The target is a winged helix-turn-helix domain-containing protein from Micrococcales.

Target sequence: MAEVQTNPVAWETLLDLAAFDGPRHVRLELAVRDAVATGRLPAGAALPPSRLLAASLGVSRWVVTEVYGRLAAEGILDARTGSGTRVAARVGVAAARPEPQPVAP

Starting nanobody binder, numbered sequentially along the chain: QVQLQESGGGLVQPGGSLRLSCAASGSVSSIIADGWYRQPPGKQREWVATIFSGGRAFYADSVKGRFAISRDNAKNTVYLQMNDLKPEDTAVYYCNAVIRGAISWGQGTQVTVSS

Here is the predicted structure of the unmutated complex.
Amino acid sequence: MAEVQTNPVAWETLLDLAAFDGPRHVRLELAVRDAVATGRLPAGAALPPSRLLAASLGVSRWVVTEVYGRLAAEGILDARTGSGTRVAARVGVAAARPEPQPVAP
Amino acid sequence: QVQLQESGGGLVQPGGSLRLSCAASGSVSSIIADGWYRQPPGKQREWVATIFSGGRAFYADSVKGRFAISRDNAKNTVYLQMNDLKPEDTAVYYCNAVIRGAISWGQGTQVTVSS
């Protein structure tokens, strides 16, 4: 019985940049957000170090570092010095609809 | 399932402005990002702008400083404000929405910049 892939080769499958259009930093961010939203990367799941992911996906390390930093600032990822980057524990609940605001015609 | 409908295209003179709208309906809470793309005559579709659910926006170099993407969450509508339009901006403009596991596309709206 096949299980979810758990090795570094699976990162190209899990974070399929070809599924999205745009420059690589936008596509990588889309891919990570989508994987989290669908549960393919569950809360607490470890992401690879930026050097390894860059090599696996064929993107610059700067692109990965920028995306990791932005998602951590938004609370989607949890990045700790020395502990690596993980999906934040409260991911998924942030998908709640934004509070409506009155808009005049 | 999310459905998208563009509006606001038209004919405009160089230097003019248009605002495109992309209204979303259906399971709109599942959208993680919205984007604008364009297909110039005889060319491949190209990326224009993306706005993520947190509000952060990115732009193609060719439109940076002239175009602005924004989102009205109360109306579930994404806008593309296009200023200082040039003949090179002539294209069919498409919006899309990235949803969990899928991408929804609108039908497109024509923008023509001509004197």
């Amino acid at each position: 019985m096949a299980e979810v892939q758990t090795n570094p080769v699976a990162w190209e499958t899990l974070l399929d940049l070809a599924a999205f259009d745009g420059p690589r930093h936008v596509r990588l961010e889309l891919a990570v957000r989508d994987a989290v939203a669908t549960g393919r990367l569950p809360a607490g799941a470890a992401l690879p170090p930026s050097r390894l992911l860059a090599a696996s996906l064929g993107v610059s390390r700067w692109v990965v570092t920028e995306v990791y930093g932005r998602l951590a600032a938004e609370g989607i990822l949890d990045a700790r010095t020395g502990s690596g980057t993980r999906v934040a524990a409260r991911v998924g609940v942030a998908a709640a609809r934004p509070e409506p605001q009155p808009v005049a015609p | 399932q999310v459905q998208l409908q563009e509006s606001g295209g038209g004919l405009v003179q160089p230097g003019g402005s248009l605002r495109l709208s992309c209204a979303a309906s259906g399971s709109v809470s599942s959208i993680i990002a919205d984007g604008w793309y364009r297909q110039p005559p005889g060319k491949q579709r190209e990326w224009v702008a993306t706005i993520f659910s947190g509000g952060r926006a990115f732009y193609a170099d060719s439109v940076k400083g002239r175009f602005a993407i924004s989102r009205d969450n109360a109306k579930n509508t994404v806008y593309l404000q296009m200023n200082d339009l040039k003949p090179e901006d002539t294209a069919v403009y498409y919006c899309n929405a990235v949803i969990r596991g899928a991408i929804s596309w609108g039908q497109g709206t024509q923008v023509t910049v001509s004197s």

All structures and outcomes below are predictions from a model, plausible but untested by experiment.

Q: How does F52M/F58D, in the binder's CDR2, compare with the starting design?

A: It ranks better and becomes the current lead. Met52 keeps Phe52's contacts with target Glu29, Leu30 and Arg33 but loses Val26. Phe58 lay against target His25, Val26 and Arg70, whereas Asp58 forms a salt bridge with Arg70, despite sitting near the like-charged Glu29. That bridge may help, but neither edit is tested alone.

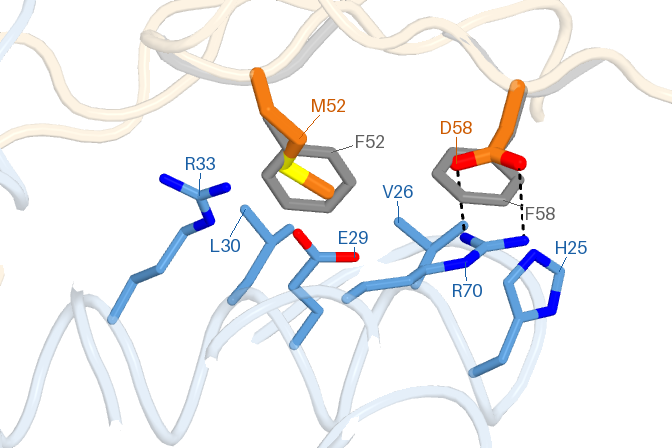
F52M/F58D near target His25, Val26, Glu29, Leu30, Arg33 and Arg70, with old side chains gray, new ones orange and target residues blue. In every panel, a dashed line is a polar contact in that particular model; some don't hold up in repeat predictions, and the text doesn't count them.

Q: What happens with R56T/V98F, in CDR2 and CDR3?

A: The variant scores far below the current lead, and the model cannot place it reliably. Binder Arg56 formed salt bridges with target Glu29 and Glu74, while Val98 rested against target Phe20 and Leu30. Threonine cannot make those bridges and phenylalanine may be too bulky, so either edit could be responsible.

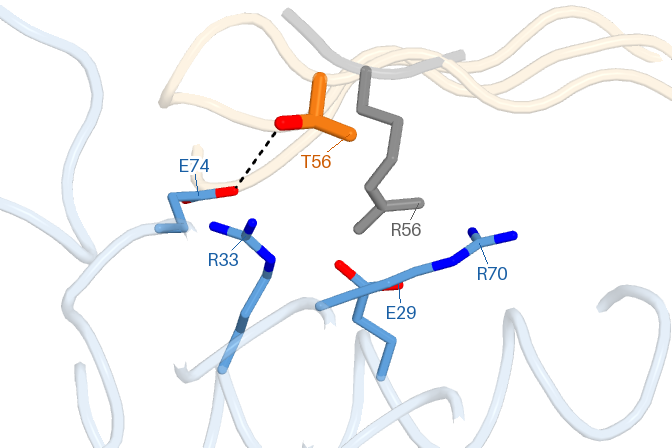
R56T beside target Glu29, Arg33, Arg70 and Glu74.

Q: How does A33K/D58E, in CDR1 and CDR2, fare?

A: It ranks much worse, with no dependable pose. Binder Ala33 only grazed target Leu30, and a long, charged lysine may not fit there. Glu58 keeps the charge that paired with target Arg70 but extends its reach. The two effects cannot be separated.

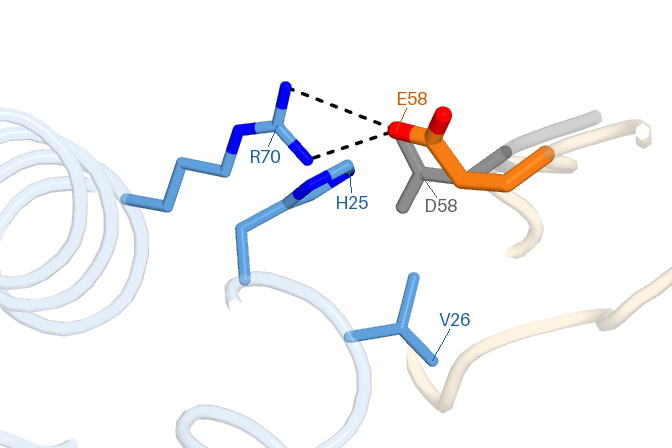
D58E near target His25, Val26 and Arg70.

Q: What does D34N do in the binder's CDR1?

A: The ranking is essentially unchanged, and the current lead stays. Binder Asp34 formed a salt bridge with Arg97 in a target loop, while neutral Asn34 finds no consistent partner. The bridge appears to contribute little, as is common for exposed charge pairs.

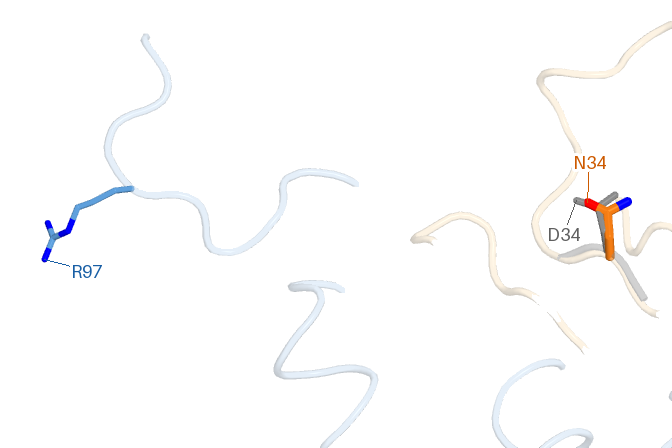
D34N beside target Arg97.

Q: Does S53G, in CDR2, change the ranking?

A: It scores about level and is not kept. Binder Ser53 made hydrogen bonds to target Arg33 and the Ala95 backbone, and lay against Arg97. Gly53 merely brushes Arg33 and target residues 96 to 98, so the serine side chain seems dispensable.

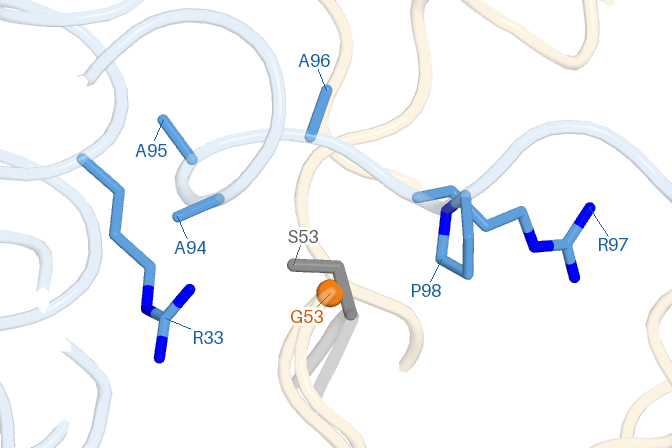
S53G near target Arg33 and the stretch from Ala94 to Pro98.

Q: What is the effect of G101L in CDR3?

A: It is computed to be strongly unfavorable, and the pose becomes uncertain. The backbone of binder Gly101 made a hydrogen bond to target Asp34. That close approach may need glycine's small size or its freedom to adopt unusual backbone angles.

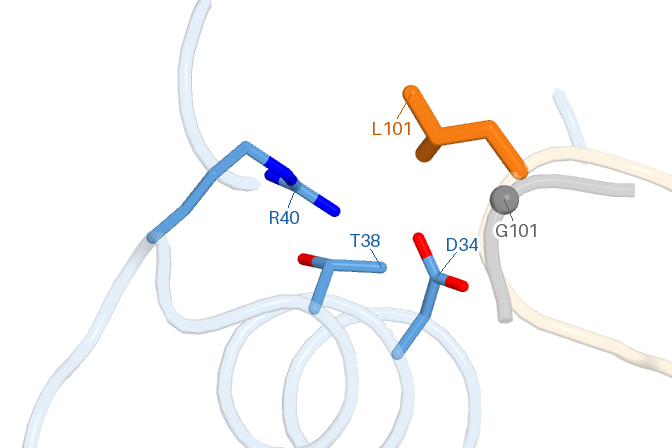
G101L near target Asp34, Thr38 and Arg40.

Q: How does the neighboring edit, R100P, fare?

A: This variant scores above the current lead and replaces it. Binder Arg100 touched target Ala37 and made a hydrogen bond to its backbone. Pro100 keeps only the packing, and binder Asp58 gains contact with target Val26. Proline may hold CDR3 in a suitable shape, outweighing the lost bond.

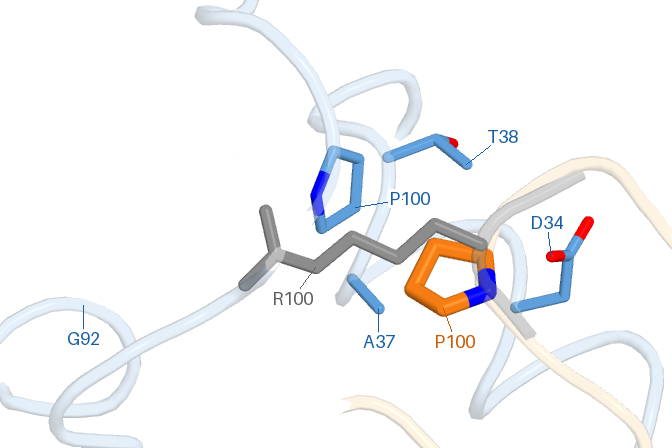
R100P near target Asp34, Ala37, Thr38, Gly92 and Pro100.

Q: What follows from I32T in CDR1?

A: The variant ranks far worse. Binder Ile32 nestled against target Arg33 and Asp34, but the smaller, more polar Thr32 only skims Arg33. The binder shifts, with its Asp58 leaving target Val26 and its Val98 leaving Leu30. Isoleucine's nonpolar bulk probably helps seat the whole interface.

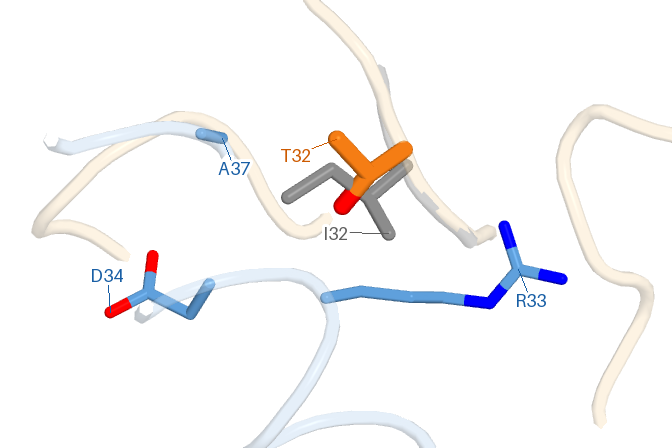
I32T beside target Arg33, Asp34 and Ala37.

Q: What about I32N/R56E?

A: It scores well below the current lead, with no trustworthy placement. Asn32 replaces the isoleucine that covered target Arg33 and Asp34 with a polar group. Glu56 reverses the charge that paired with target Glu29 and Glu74, inviting repulsion. Both are plausible causes.

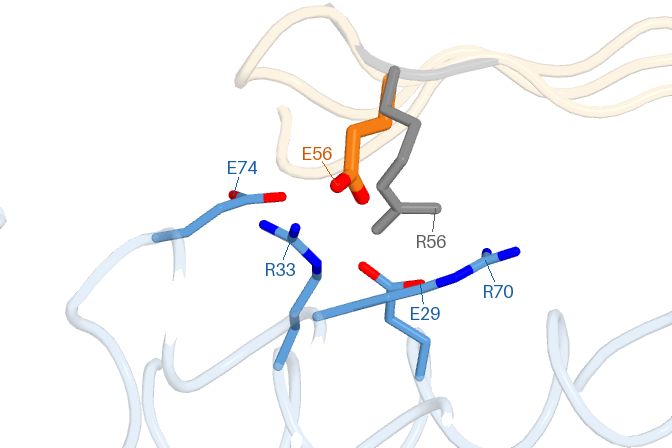
R56E near target Glu29, Arg33, Arg70 and Glu74, with the variant laid onto the earlier design's pose.

Q: How does S53T compare?

A: It ranks about the same and is set aside. In the current lead, binder Ser53 makes only glancing contact with target Arg33, and Thr53 does likewise. The added methyl group seems to matter little.

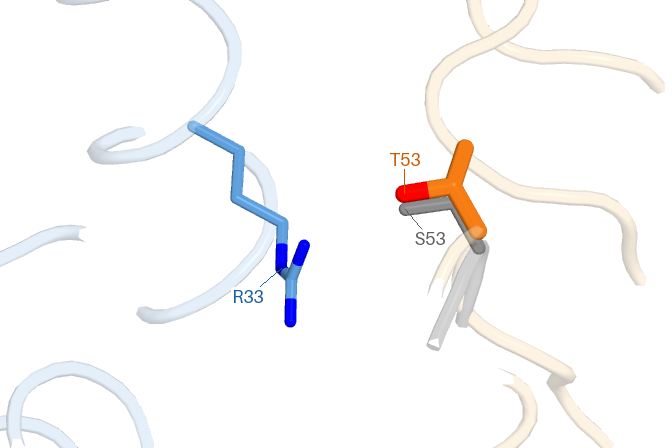
S53T beside target Arg33.

Q: What happens with R56K?

A: The edit is computed to be unfavorable. Binder Lys56 loses arginine's salt bridges with target Glu29 and Glu74 and its packing against Arg70, yet stays near Arg70's positive charge. Binder Ser53 gains a hydrogen bond to target Arg33 without making up the difference. Charge alone seems insufficient: arginine's longer reach and broad guanidinium group probably let it span the glutamates.

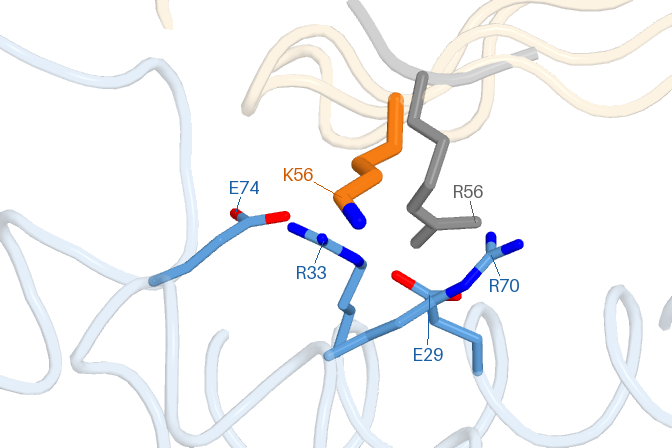
R56K among target Glu29, Arg33, Arg70 and Glu74.

Q: How does V98I/P100K, in CDR3, score?

A: It scores below the current lead. Binder Ile98 meets target Phe20 and Leu30 as valine did, and Lys100 reaches Thr38 as well as Ala37. However, binder Ile103 loses target Phe20. Either the larger residue at 98 or the removal of proline could unsettle the loop.

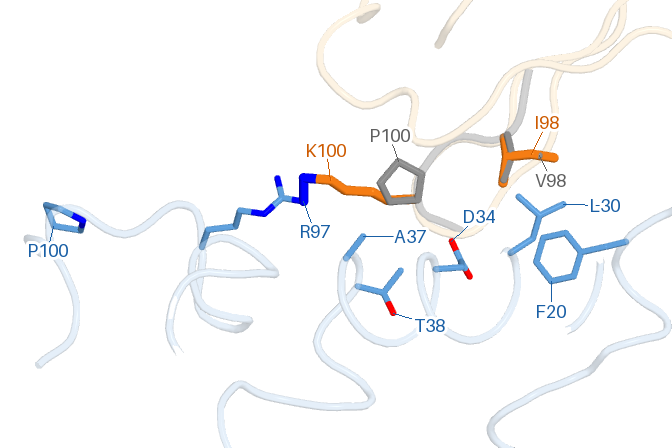
V98I/P100K near target Phe20, Leu30, Asp34, Ala37, Thr38, Arg97 and Pro100.

Q: And P100F on its own?

A: It ranks much worse. Binder Phe100 adds target Thr38 to the Ala37 contact, and binder Ser53 gains a hydrogen bond to target Arg33, so the contacts do not explain the drop. Proline's compactness or rigidity may count for more than extra surface.

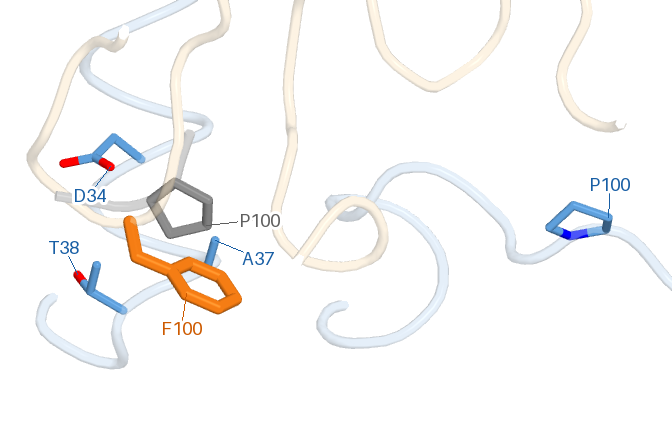
P100F near target Asp34, Ala37, Thr38 and Pro100.

Q: What does M52Y do in CDR2?

A: It is computed to be favorable, and the variant becomes the current lead. Binder Tyr52 lies against target Glu29, Leu30 and Arg33, just as methionine did. Binder Ser53 gains a hydrogen bond to Arg33, while Asp58 loses target Val26. Tyrosine may suit this mixed patch because its ring can cover leucine while its hydroxyl tolerates charged neighbors.

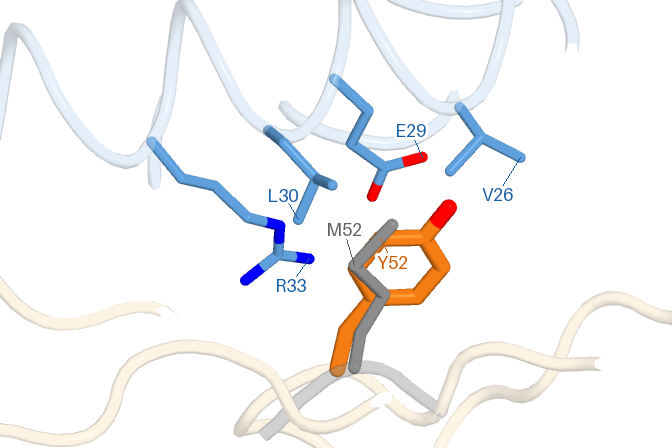
M52Y near target Val26, Glu29, Leu30 and Arg33.

Q: How does I32D fare?

A: The variant scores far below the current lead. Binder Asp32 gives up isoleucine's packing against target Arg33 and Asp34, sits near the latter's negative charge, and the pose moves. Repulsion may add to the loss of nonpolar bulk already seen with threonine.

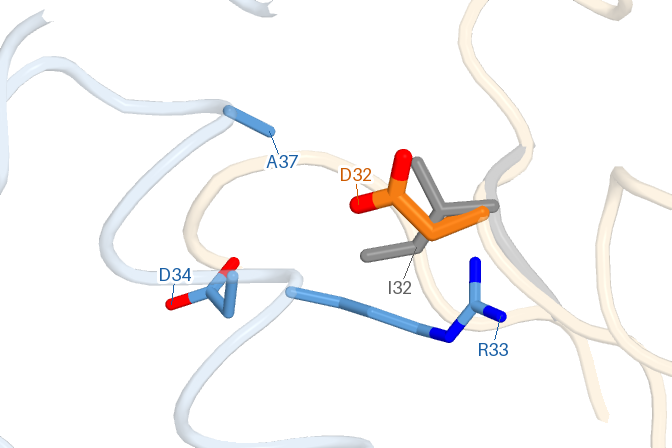
I32D beside target Arg33, Asp34 and Ala37.

Q: What is the result of S29G/V98T, in CDR1 and CDR3?

A: The ranking hardly moves, so neither edit is kept. Binder Ser29 only brushed target Ala96, Arg97 and Glu99, and Gly29 has no lasting contact. Thr98 trades valine's packing against target Leu30 for light contact with Phe20 and Leu30. Its similar size and branching may explain why it is tolerated.

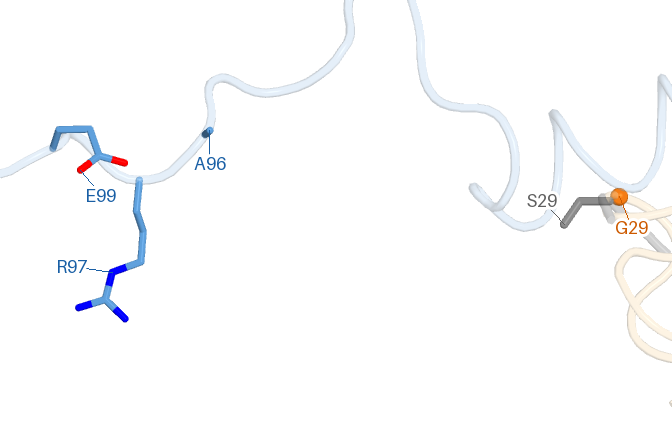
S29G near target Ala96, Arg97 and Glu99.

Q: What happens with A33P in CDR1?

A: It is computed to be highly unfavorable, leaving no reliable pose. Binder Ala33 had only faint contact with target Leu30, which hardly explains so large an effect. Proline removes a backbone NH and restricts the chain, perhaps distorting the support for neighboring Ile32.

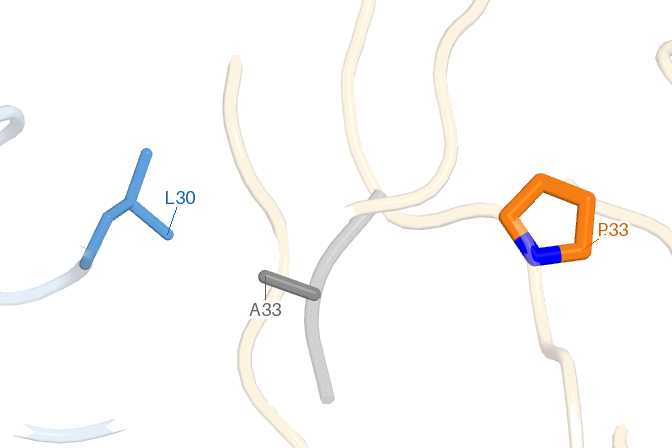
A33P near target Leu30, with the variant laid onto the earlier design's pose.

Q: How does S27R/Y52K, in CDR1 and CDR2, compare?

A: It ranks far worse. Binder position 27 has no regular target contact as serine or arginine. Lys52 still meets target Glu29 and Arg33 but loses Leu30, as does binder Val98. Uncovering that leucine makes Y52K the likelier cause, though it is not tested alone.

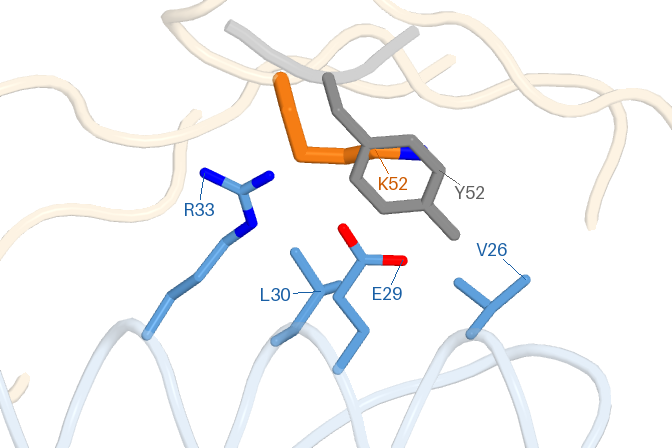
Y52K near target Val26, Glu29, Leu30 and Arg33.

Q: What does G54A do in CDR2?

A: It scores on a par with the current lead, which stays. Binder Ala54 presses against target Glu74, which glycine only grazed. Binder Ser53 gains a hydrogen bond to Glu74 and Ile32 reaches target Ala37, but Arg56 loses its Glu74 salt bridge. The gains and the loss may cancel.

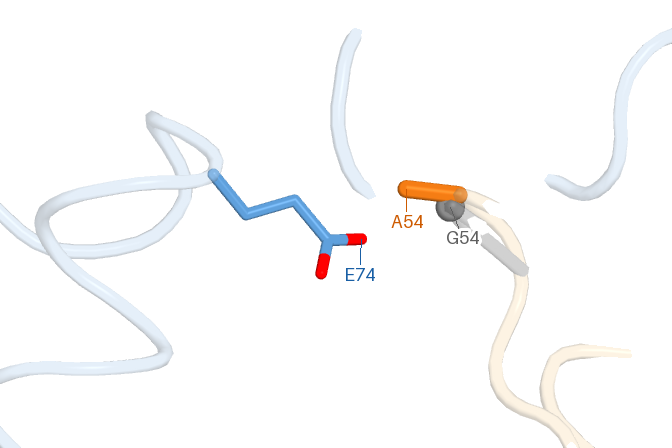
G54A beside target Glu74, with the old binder laid onto the new pose.

The best design overall carries F52Y/F58D/R100P, with Tyr52 reached by way of methionine. It ranks far better than the start, and its interface is predicted with confidence.

Final sequence: QVQLQESGGGLVQPGGSLRLSCAASGSVSSIIADGWYRQPPGKQREWVATIYSGGRADYADSVKGRFAISRDNAKNTVYLQMNDLKPEDTAVYYCNAVIPGAISWGQGTQVTVSS

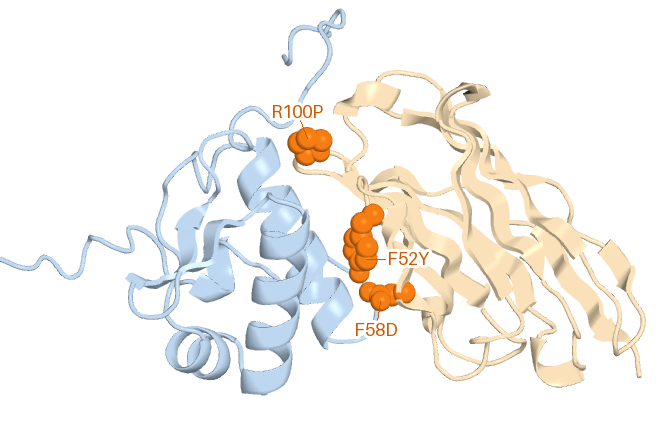
The final complex, with the target pale blue, the binder pale orange and side chains that differ from the start shown as orange spheres.

Against this target, the predictions favor nonpolar cover for the helical face around Leu30, Arg33 and Asp34. The binder supplies it with isoleucine at 32, tyrosine at 52 and a small branched residue at 98. Beside that face, they favor arginine at binder position 56, spanning target Glu29 and Glu74. Aspartate at 58 pairs with target Arg70, though its benefit is never isolated. In CDR3, they favor proline at 100 against target Ala37 and glycine at 101, whose backbone bonds to target Asp34.

Other modelled contacts go untested by any edit. Binder Tyr37 and Arg45 engage target Asp21, binder Trp47 covers target Gly22, Pro23 and Val26, and binder Ile103 meets target Phe20. Binder positions 29, 34, 53 and 54 appear tolerant of the modest edits tried.

The predictions argue against small polar or acidic residues at binder position 32, proline at 33, lysine at 56, and bulky replacements at 100 or 101. Lysine at 33 or 52 and phenylalanine at 98 are also suspect, although each appears only alongside another edit.